Designing a minibinder against an Immunity protein 63 domain-containing protein

The surface our binder covers on its target, an Immunity protein 63 domain-containing protein, combines helices, strands and loops, with nonpolar side chains lying among charged ones. The binder has 88 residues and meets this surface mainly through its third and fourth helices.

Target sequence: MNRYLQVFIEVFSSIIYKYKFEVKSIDDVTILLSKKDFQLEFVMWRETTDIFYNIIISKTKIEKFSISNFIISNMNEQDRNIGVTIDSNDTPFQRNIRALKYFSNLFSRSFSGMLEGDKKWLEDYKNSPYFEEPRIIDR

Starting binder: STKEEMIKFLKEKADVKEEVIEYVVKKVMSDDGNFLVDPDKVSREMMKKLFPYIYIFLKKTFLGLGTEEGEEIFREKKRILIFIVLSL

Every structure and binding effect here is computed, not measured. Each mutant is built on the best design so far, the baseline, and its replacements are kept only if it does better. Replaced residues are always the binder's.

Problem. Is the mutant with leucine in place of Phe51 and valine in place of both Lys59 and Ile82 a poorer binder than the starting design?

Solution. Yes, it is predicted to be far poorer, and it cannot be placed reliably. Phe51 and Ile82 originally meet target Asn69 and Ile72 from separate helices, while Lys59 hydrogen-bonds to the target's backbone. Smaller, nonpolar side chains may weaken all these supports.

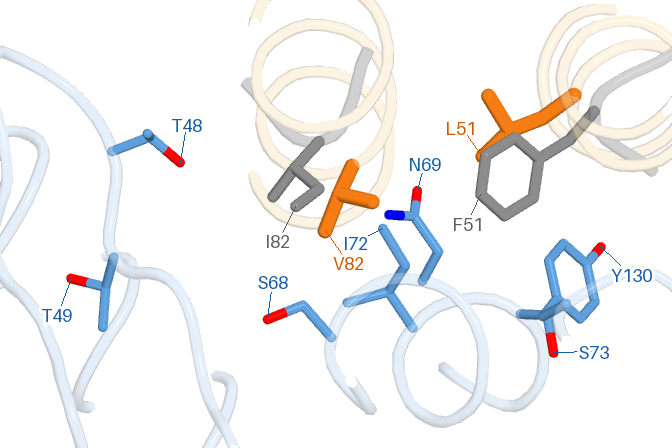
Valine at 82 and leucine at 51 are overlaid on the earlier pose near target Asn69 and Ile72, with old side chains gray, new ones orange and target residues blue. The close-ups each come from a single predicted structure, whose polar contacts are dashed; the description keeps to bonds found in a majority of the models.

Problem. Would leucine in place of Lys41, phenylalanine in place of Tyr55, methionine in place of Ile82 and asparagine in place of Ser87 improve our hit?

Solution. Yes, a predicted improvement, and all four enter the baseline. Asn87 hydrogen-bonds to target Arg98, where the shorter serine only grazed target Ile86. Met82 keeps isoleucine's partners, Phe55 gives up a hydrogen bond to target Glu132, and position 41 makes no lasting contact. The new bond may contribute, but its effect is not isolated.

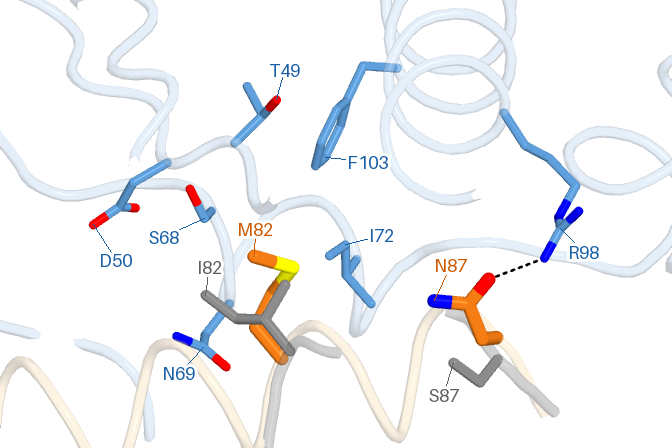
Methionine at 82 and asparagine at 87 appear with target Asn69, Ile72 and Arg98.

Problem. State how the interaction changes with leucine in place of Ile56, isoleucine in place of Val85 and arginine in place of Lys59 and Leu88.

Solution. The modelled interaction is greatly diminished. Positions 56 and 85 keep their partners, but 59 loses its hydrogen bond to target Pro129, and 88 its backbone bond to target Arg80. Bringing another positive charge near that arginine may also cost something.

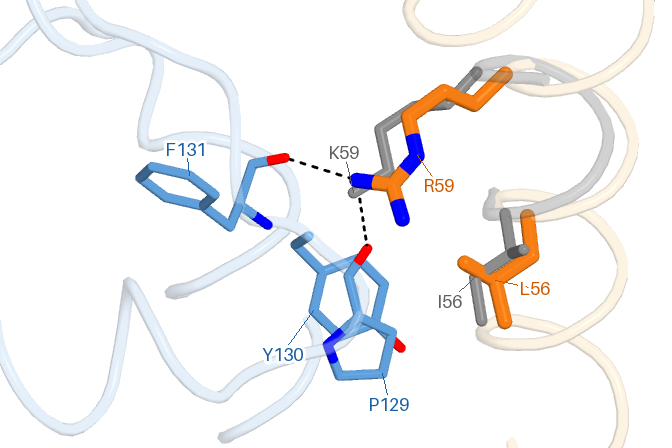
Arginine at 59 and leucine at 56 appear with target Pro129 and Phe131.

Problem. Would alanine in place of Phe51, tyrosine in place of Glu71, tryptophan in place of Phe74 and methionine in place of Leu86 hurt how this binder sticks?

Solution. Yes, it's predicted to hurt badly. Alanine abandons the ring's packing against target Asn69, Ile72 and Ser73, and Tyr71 cannot keep the salt bridge to target Arg135. These losses plausibly outweigh Trp74's new hydrogen bond to target Glu132.

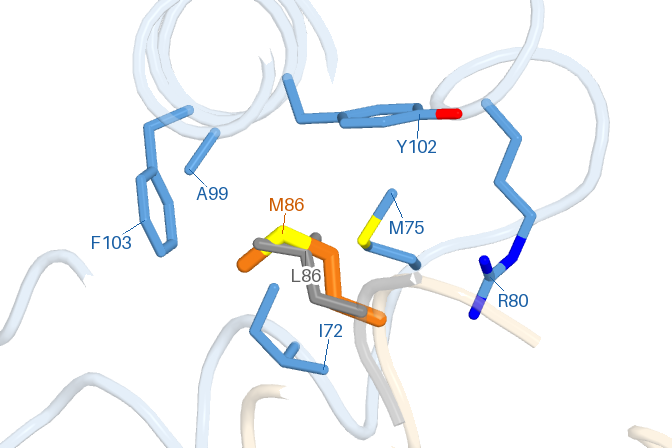
Methionine at 86 is shown among target Ile72, Met75 and Phe103.

Problem. Rate leucine in place of Lys59, lysine in place of Arg75, aspartate in place of Glu76 and threonine in place of Met82: helps, hurts or neutral?

Solution. Hurts severely in the prediction, leaving no trustworthy pose. Leucine cannot supply lysine's side-chain hydrogen bonds, aspartate may fall short of Glu76's salt bridge to target Arg46, and threonine offers target Ile72 less nonpolar surface.

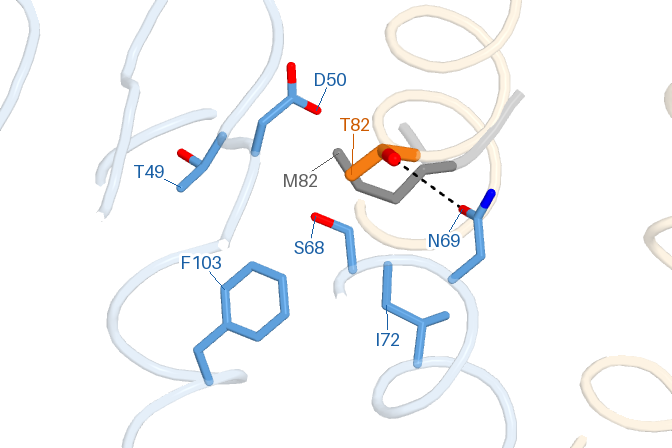
Threonine at 82 is shown with target Ser68, Asn69 and Ile72.

Problem. What happens to binding with tyrosine in place of Phe51, alanine in place of Phe55 and threonine in place of Leu86?

Solution. Binding probably deteriorates sharply, and the binder's position becomes uncertain. In the baseline, Leu86 sits against target Met75, Ala99, Tyr102 and Phe103, a hydrophobic patch that a small polar residue may suit poorly. Alanine also removes a ring from beside target Tyr130.

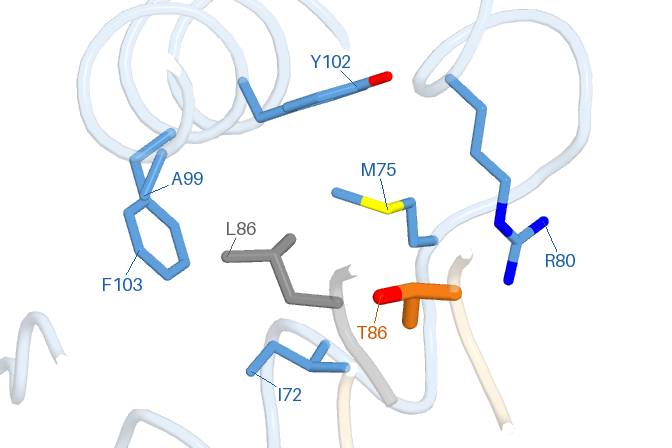
Threonine at 86 appears with target Met75, Tyr102 and Phe103.

Problem. Does isoleucine in place of Phe51, with tyrosine in place of Pro52 and arginine in place of Phe74, make a poorer binder?

Solution. Yes, far poorer by prediction, with no dependable arrangement. The original residues rest against target Tyr130, Pro129 and Glu132, respectively, so reshaping them together may spoil the fit along that loop.

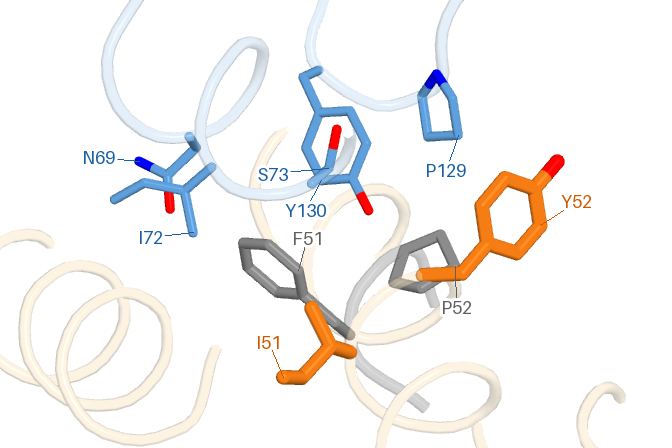
Isoleucine at 51 and tyrosine at 52 are overlaid on the earlier pose near target Pro129 and Tyr130.

Problem. Would alanine in place of Asp38, aspartate in place of Glu76 and glutamate in place of Lys78 improve our hit?

Solution. No, a large predicted setback, without a credible pose. In the baseline, Glu76 pairs with target Arg46 and Lys78 with target Glu132. Shortening one and reversing the other's charge could break both salt bridges, though we cannot apportion the blame.

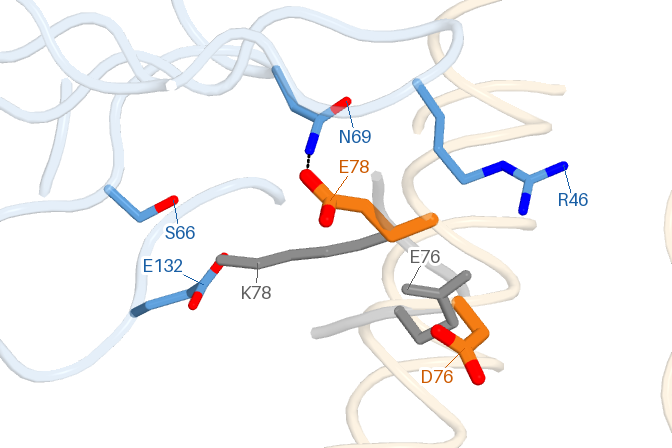
Glutamate at 78 and aspartate at 76 appear with target Arg46 and Glu132.

Problem. State the effect of glutamine in place of Phe51, tyrosine in place of Phe55, glycine in place of Lys78 and serine in place of Asn87.

Solution. The computed interaction is much diminished. Gln51 retains only target Tyr130, and Ser87 loses the bond to target Arg98. Binder Arg75 takes over Lys78's polar partners, apparently without making up the loss, and glycine may also loosen the helix.

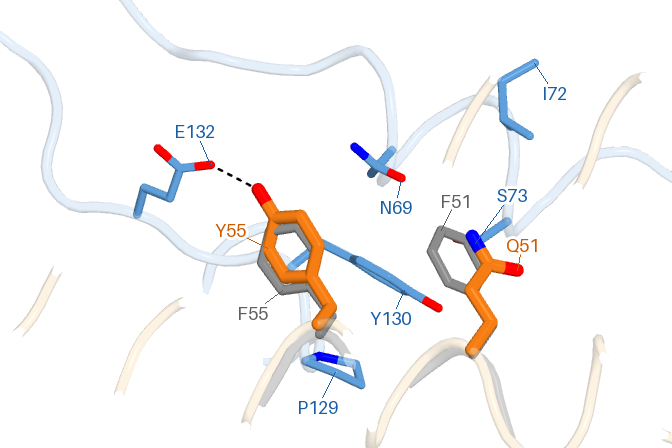
Tyrosine at 55 and glutamine at 51 are drawn with target Asn69, Tyr130 and Glu132.

Problem. Would leucine in place of Phe55, tyrosine in place of Phe83 and methionine in place of Leu86 hurt binding?

Solution. Yes, it's expected to hurt greatly, and no clear binding mode emerges. Phe83 normally lies against target Thr48, Arg95 and Ala99, and the other two positions also provide packing. The old contacts do not explain why such mild changes cost so much.

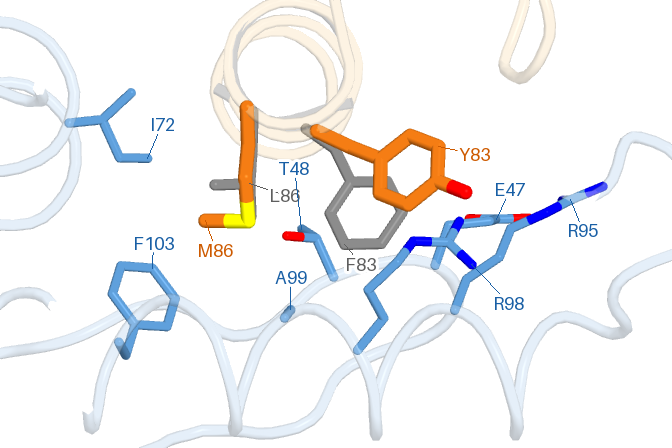
Methionine at 86 and tyrosine at 83 appear with target Thr48, Arg95 and Phe103.

Problem. Rate histidine in place of Phe51 and glutamine in place of both Met46 and Leu65: helps, hurts or neutral?

Solution. Helps, by prediction, and all three join the baseline. His51 preserves the ring's packing and adds hydrogen bonds to target Asn69 and Tyr130, suggesting that a polar ring suits this partly polar site. Neither glutamine touches the target steadily, though either could help indirectly.

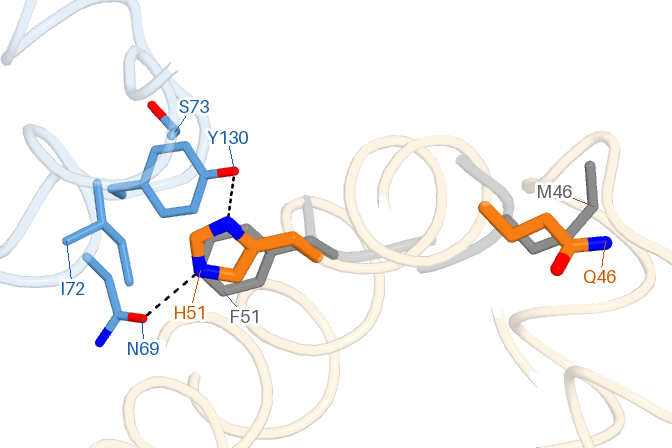
Histidine at 51 and glutamine at 46 are shown with target Asn69 and Tyr130.

Problem. What happens with methionine in place of Leu36, leucine in place of Phe55, glutamate in place of Arg79 and tryptophan in place of Leu86?

Solution. Binding probably deteriorates a great deal. Position 79 loses its salt bridge to target Asp50, position 55 loses target Glu132, and binder His51 no longer hydrogen-bonds to target Tyr130. Trp86 touches more of the target than leucine does, but its bulk may shift the surrounding fit.

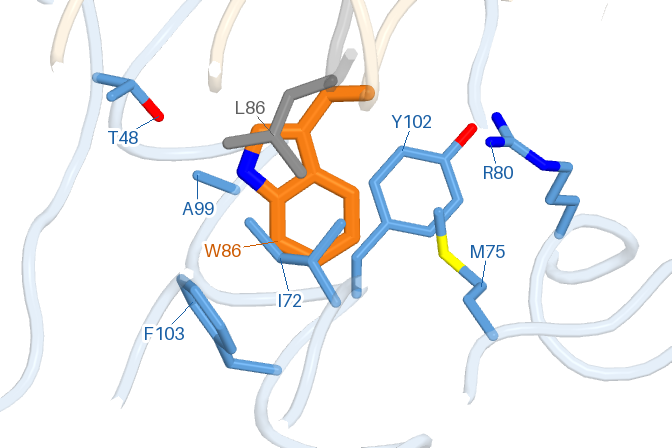
Tryptophan at 86 is drawn among target Thr48, Met75 and Phe103.

Problem. Is the binder poorer with phenylalanine in place of His51, alanine in place of Ile56, tyrosine in place of Phe74 and serine in place of Met82?

Solution. Yes, it is modelled as far poorer. Histidine's hydrogen bonds disappear, Ala56 leaves target Pro129, and Ser82 gives up packing against target Ser68 and Ile72. New hydrogen bonds from positions 74 and 82 seem insufficient compensation.

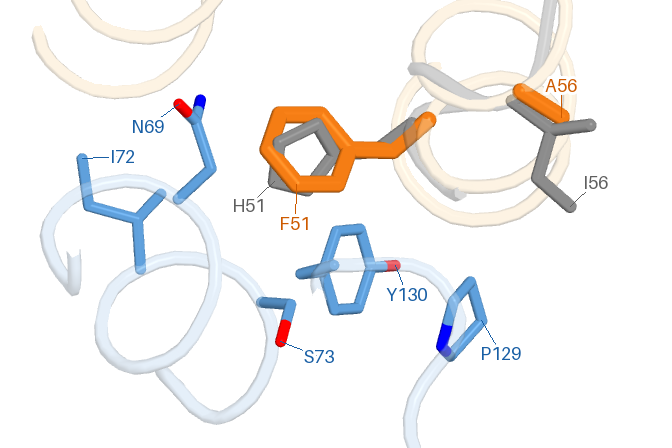
Phenylalanine at 51 and alanine at 56 appear with target Asn69, Pro129 and Tyr130.

Problem. Would aspartate in place of Glu19, glutamate in place of Lys78, alanine in place of Met82 and leucine in place of Asn87 improve our hit?

Solution. No, the predicted change is roughly lateral. Lys78's salt bridge and Met82's packing vanish, but both positions now hydrogen-bond to target Asn69. Leu87 trades the bond to target Arg98 for packing against target Tyr102, which may compensate. So neither Lys78 nor Met82 is indispensable, although the baseline keeps them.

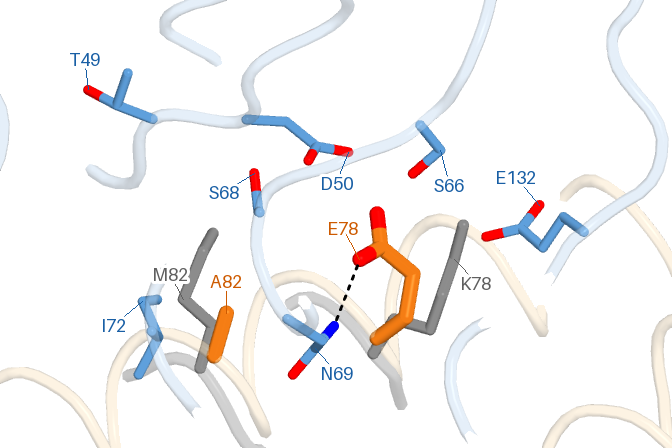
Alanine at 82 and glutamate at 78 are shown with target Asp50, Asn69 and Glu132.

Problem. State the effect of glutamate in place of Arg44, tryptophan in place of Ile56, glycine in place of Lys59 and threonine in place of Val85.

Solution. The predicted interaction is diminished. Position 44 switches its salt bridge from target Glu77 to target Arg80, and Thr85 keeps valine's contacts. Positions 56 and 59 both release the loop around target Pro129, the likelier source of the loss.

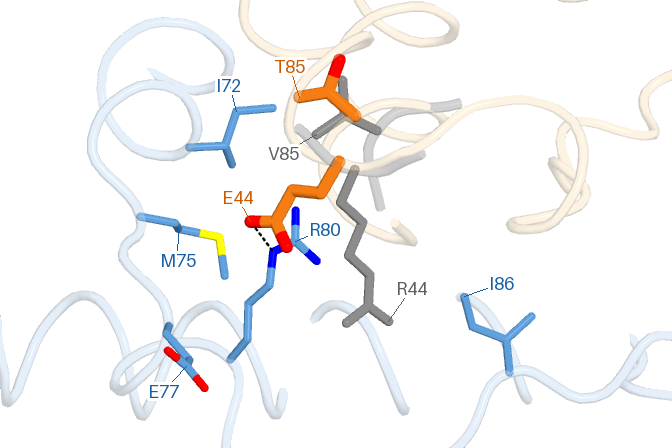
Glutamate at 44 and threonine at 85 appear with target Ile72, Glu77 and Arg80.

Problem. Would valine in place of Ile56, tyrosine in place of Phe83 and proline in place of Leu86 hurt how the binder sticks?

Solution. Yes, it's predicted to hurt. Val56 and Tyr83 still reach the target, but Pro86 loses target Met75 and Phe103. Binder Val85 also loses its backbone bond to target Arg80, perhaps because proline distorts the helix end.

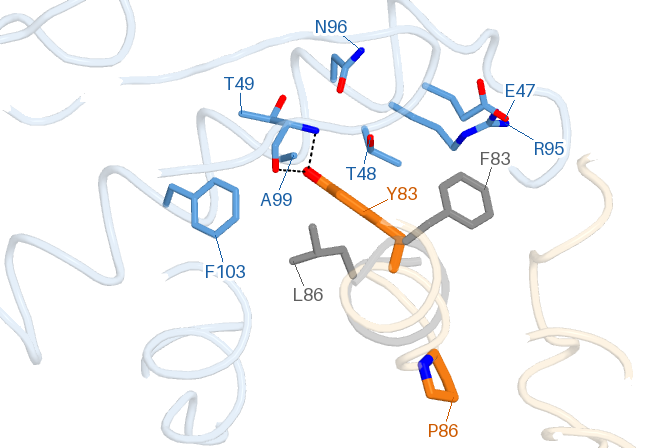
Tyrosine at 83 and proline at 86 are drawn with target Thr48, Thr49 and Phe103.

Problem. Rate valine in place of Lys59, isoleucine in place of Phe74 and phenylalanine in place of Leu81: helps, hurts or neutral?

Solution. Hurts heavily, as computed, with no settled pose. Valine cannot reproduce lysine's bonds to the backbone of target Pro129 and Phe131, and isoleucine removes the ring beside target Glu132. Leu81 only brushes target Asn69, so its part is unclear.

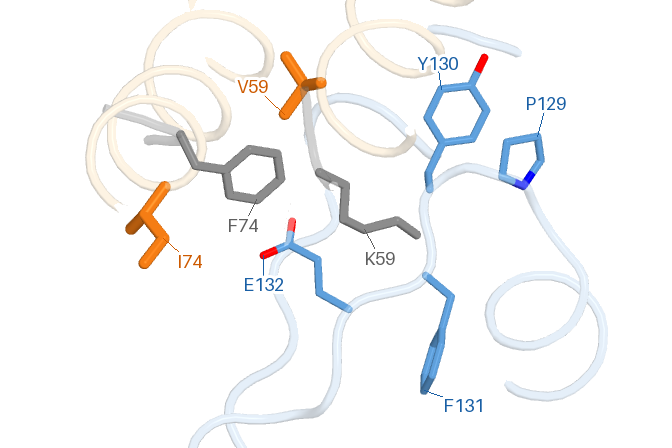
Valine at 59 and isoleucine at 74 are overlaid on the earlier pose near target Pro129, Phe131 and Glu132.

The best design carries Leu41, Gln46, His51, Phe55, Gln65, Met82 and Asn87. It is predicted to bind far better than the start, with a confidently modelled interface.

Final binder: STKEEMIKFLKEKADVKEEVIEYVVKKVMSDDGNFLVDPDLVSREQMKKLHPYIFIFLKKTFLGQGTEEGEEIFREKKRILMFIVLNL

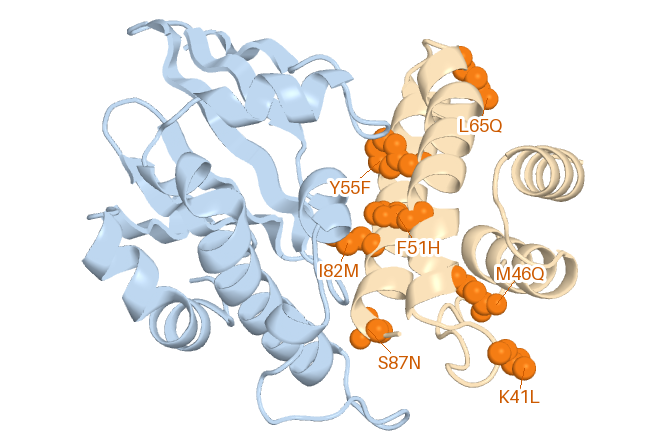
The final complex shows the target in pale blue, the binder in pale orange and the changed side chains as orange spheres.

What, then, does this target want? On the binder's third helix, the predictions favor a ring at 51, with histidine able to hydrogen-bond to target Asn69 and Tyr130. They also favor an aromatic at 55, with Pro52, Ile56 and Lys59 holding the loop around target Pro129.

On the fourth helix, they favor leucine at 86 against target Met75 and Phe103, phenylalanines at 74 and 83, and arginine at 79 opposite target Asp50. Binder Lys78, Met82 and Asn87 supply charge pairing, packing and a hydrogen bond, although another combination does about as well. The predictions argue against removing the rings at 51 and 55, replacing Lys59, or putting polar, bulky or helix-breaking residues at 86. Because replacements always come in groups here, each of these preferences remains an inference.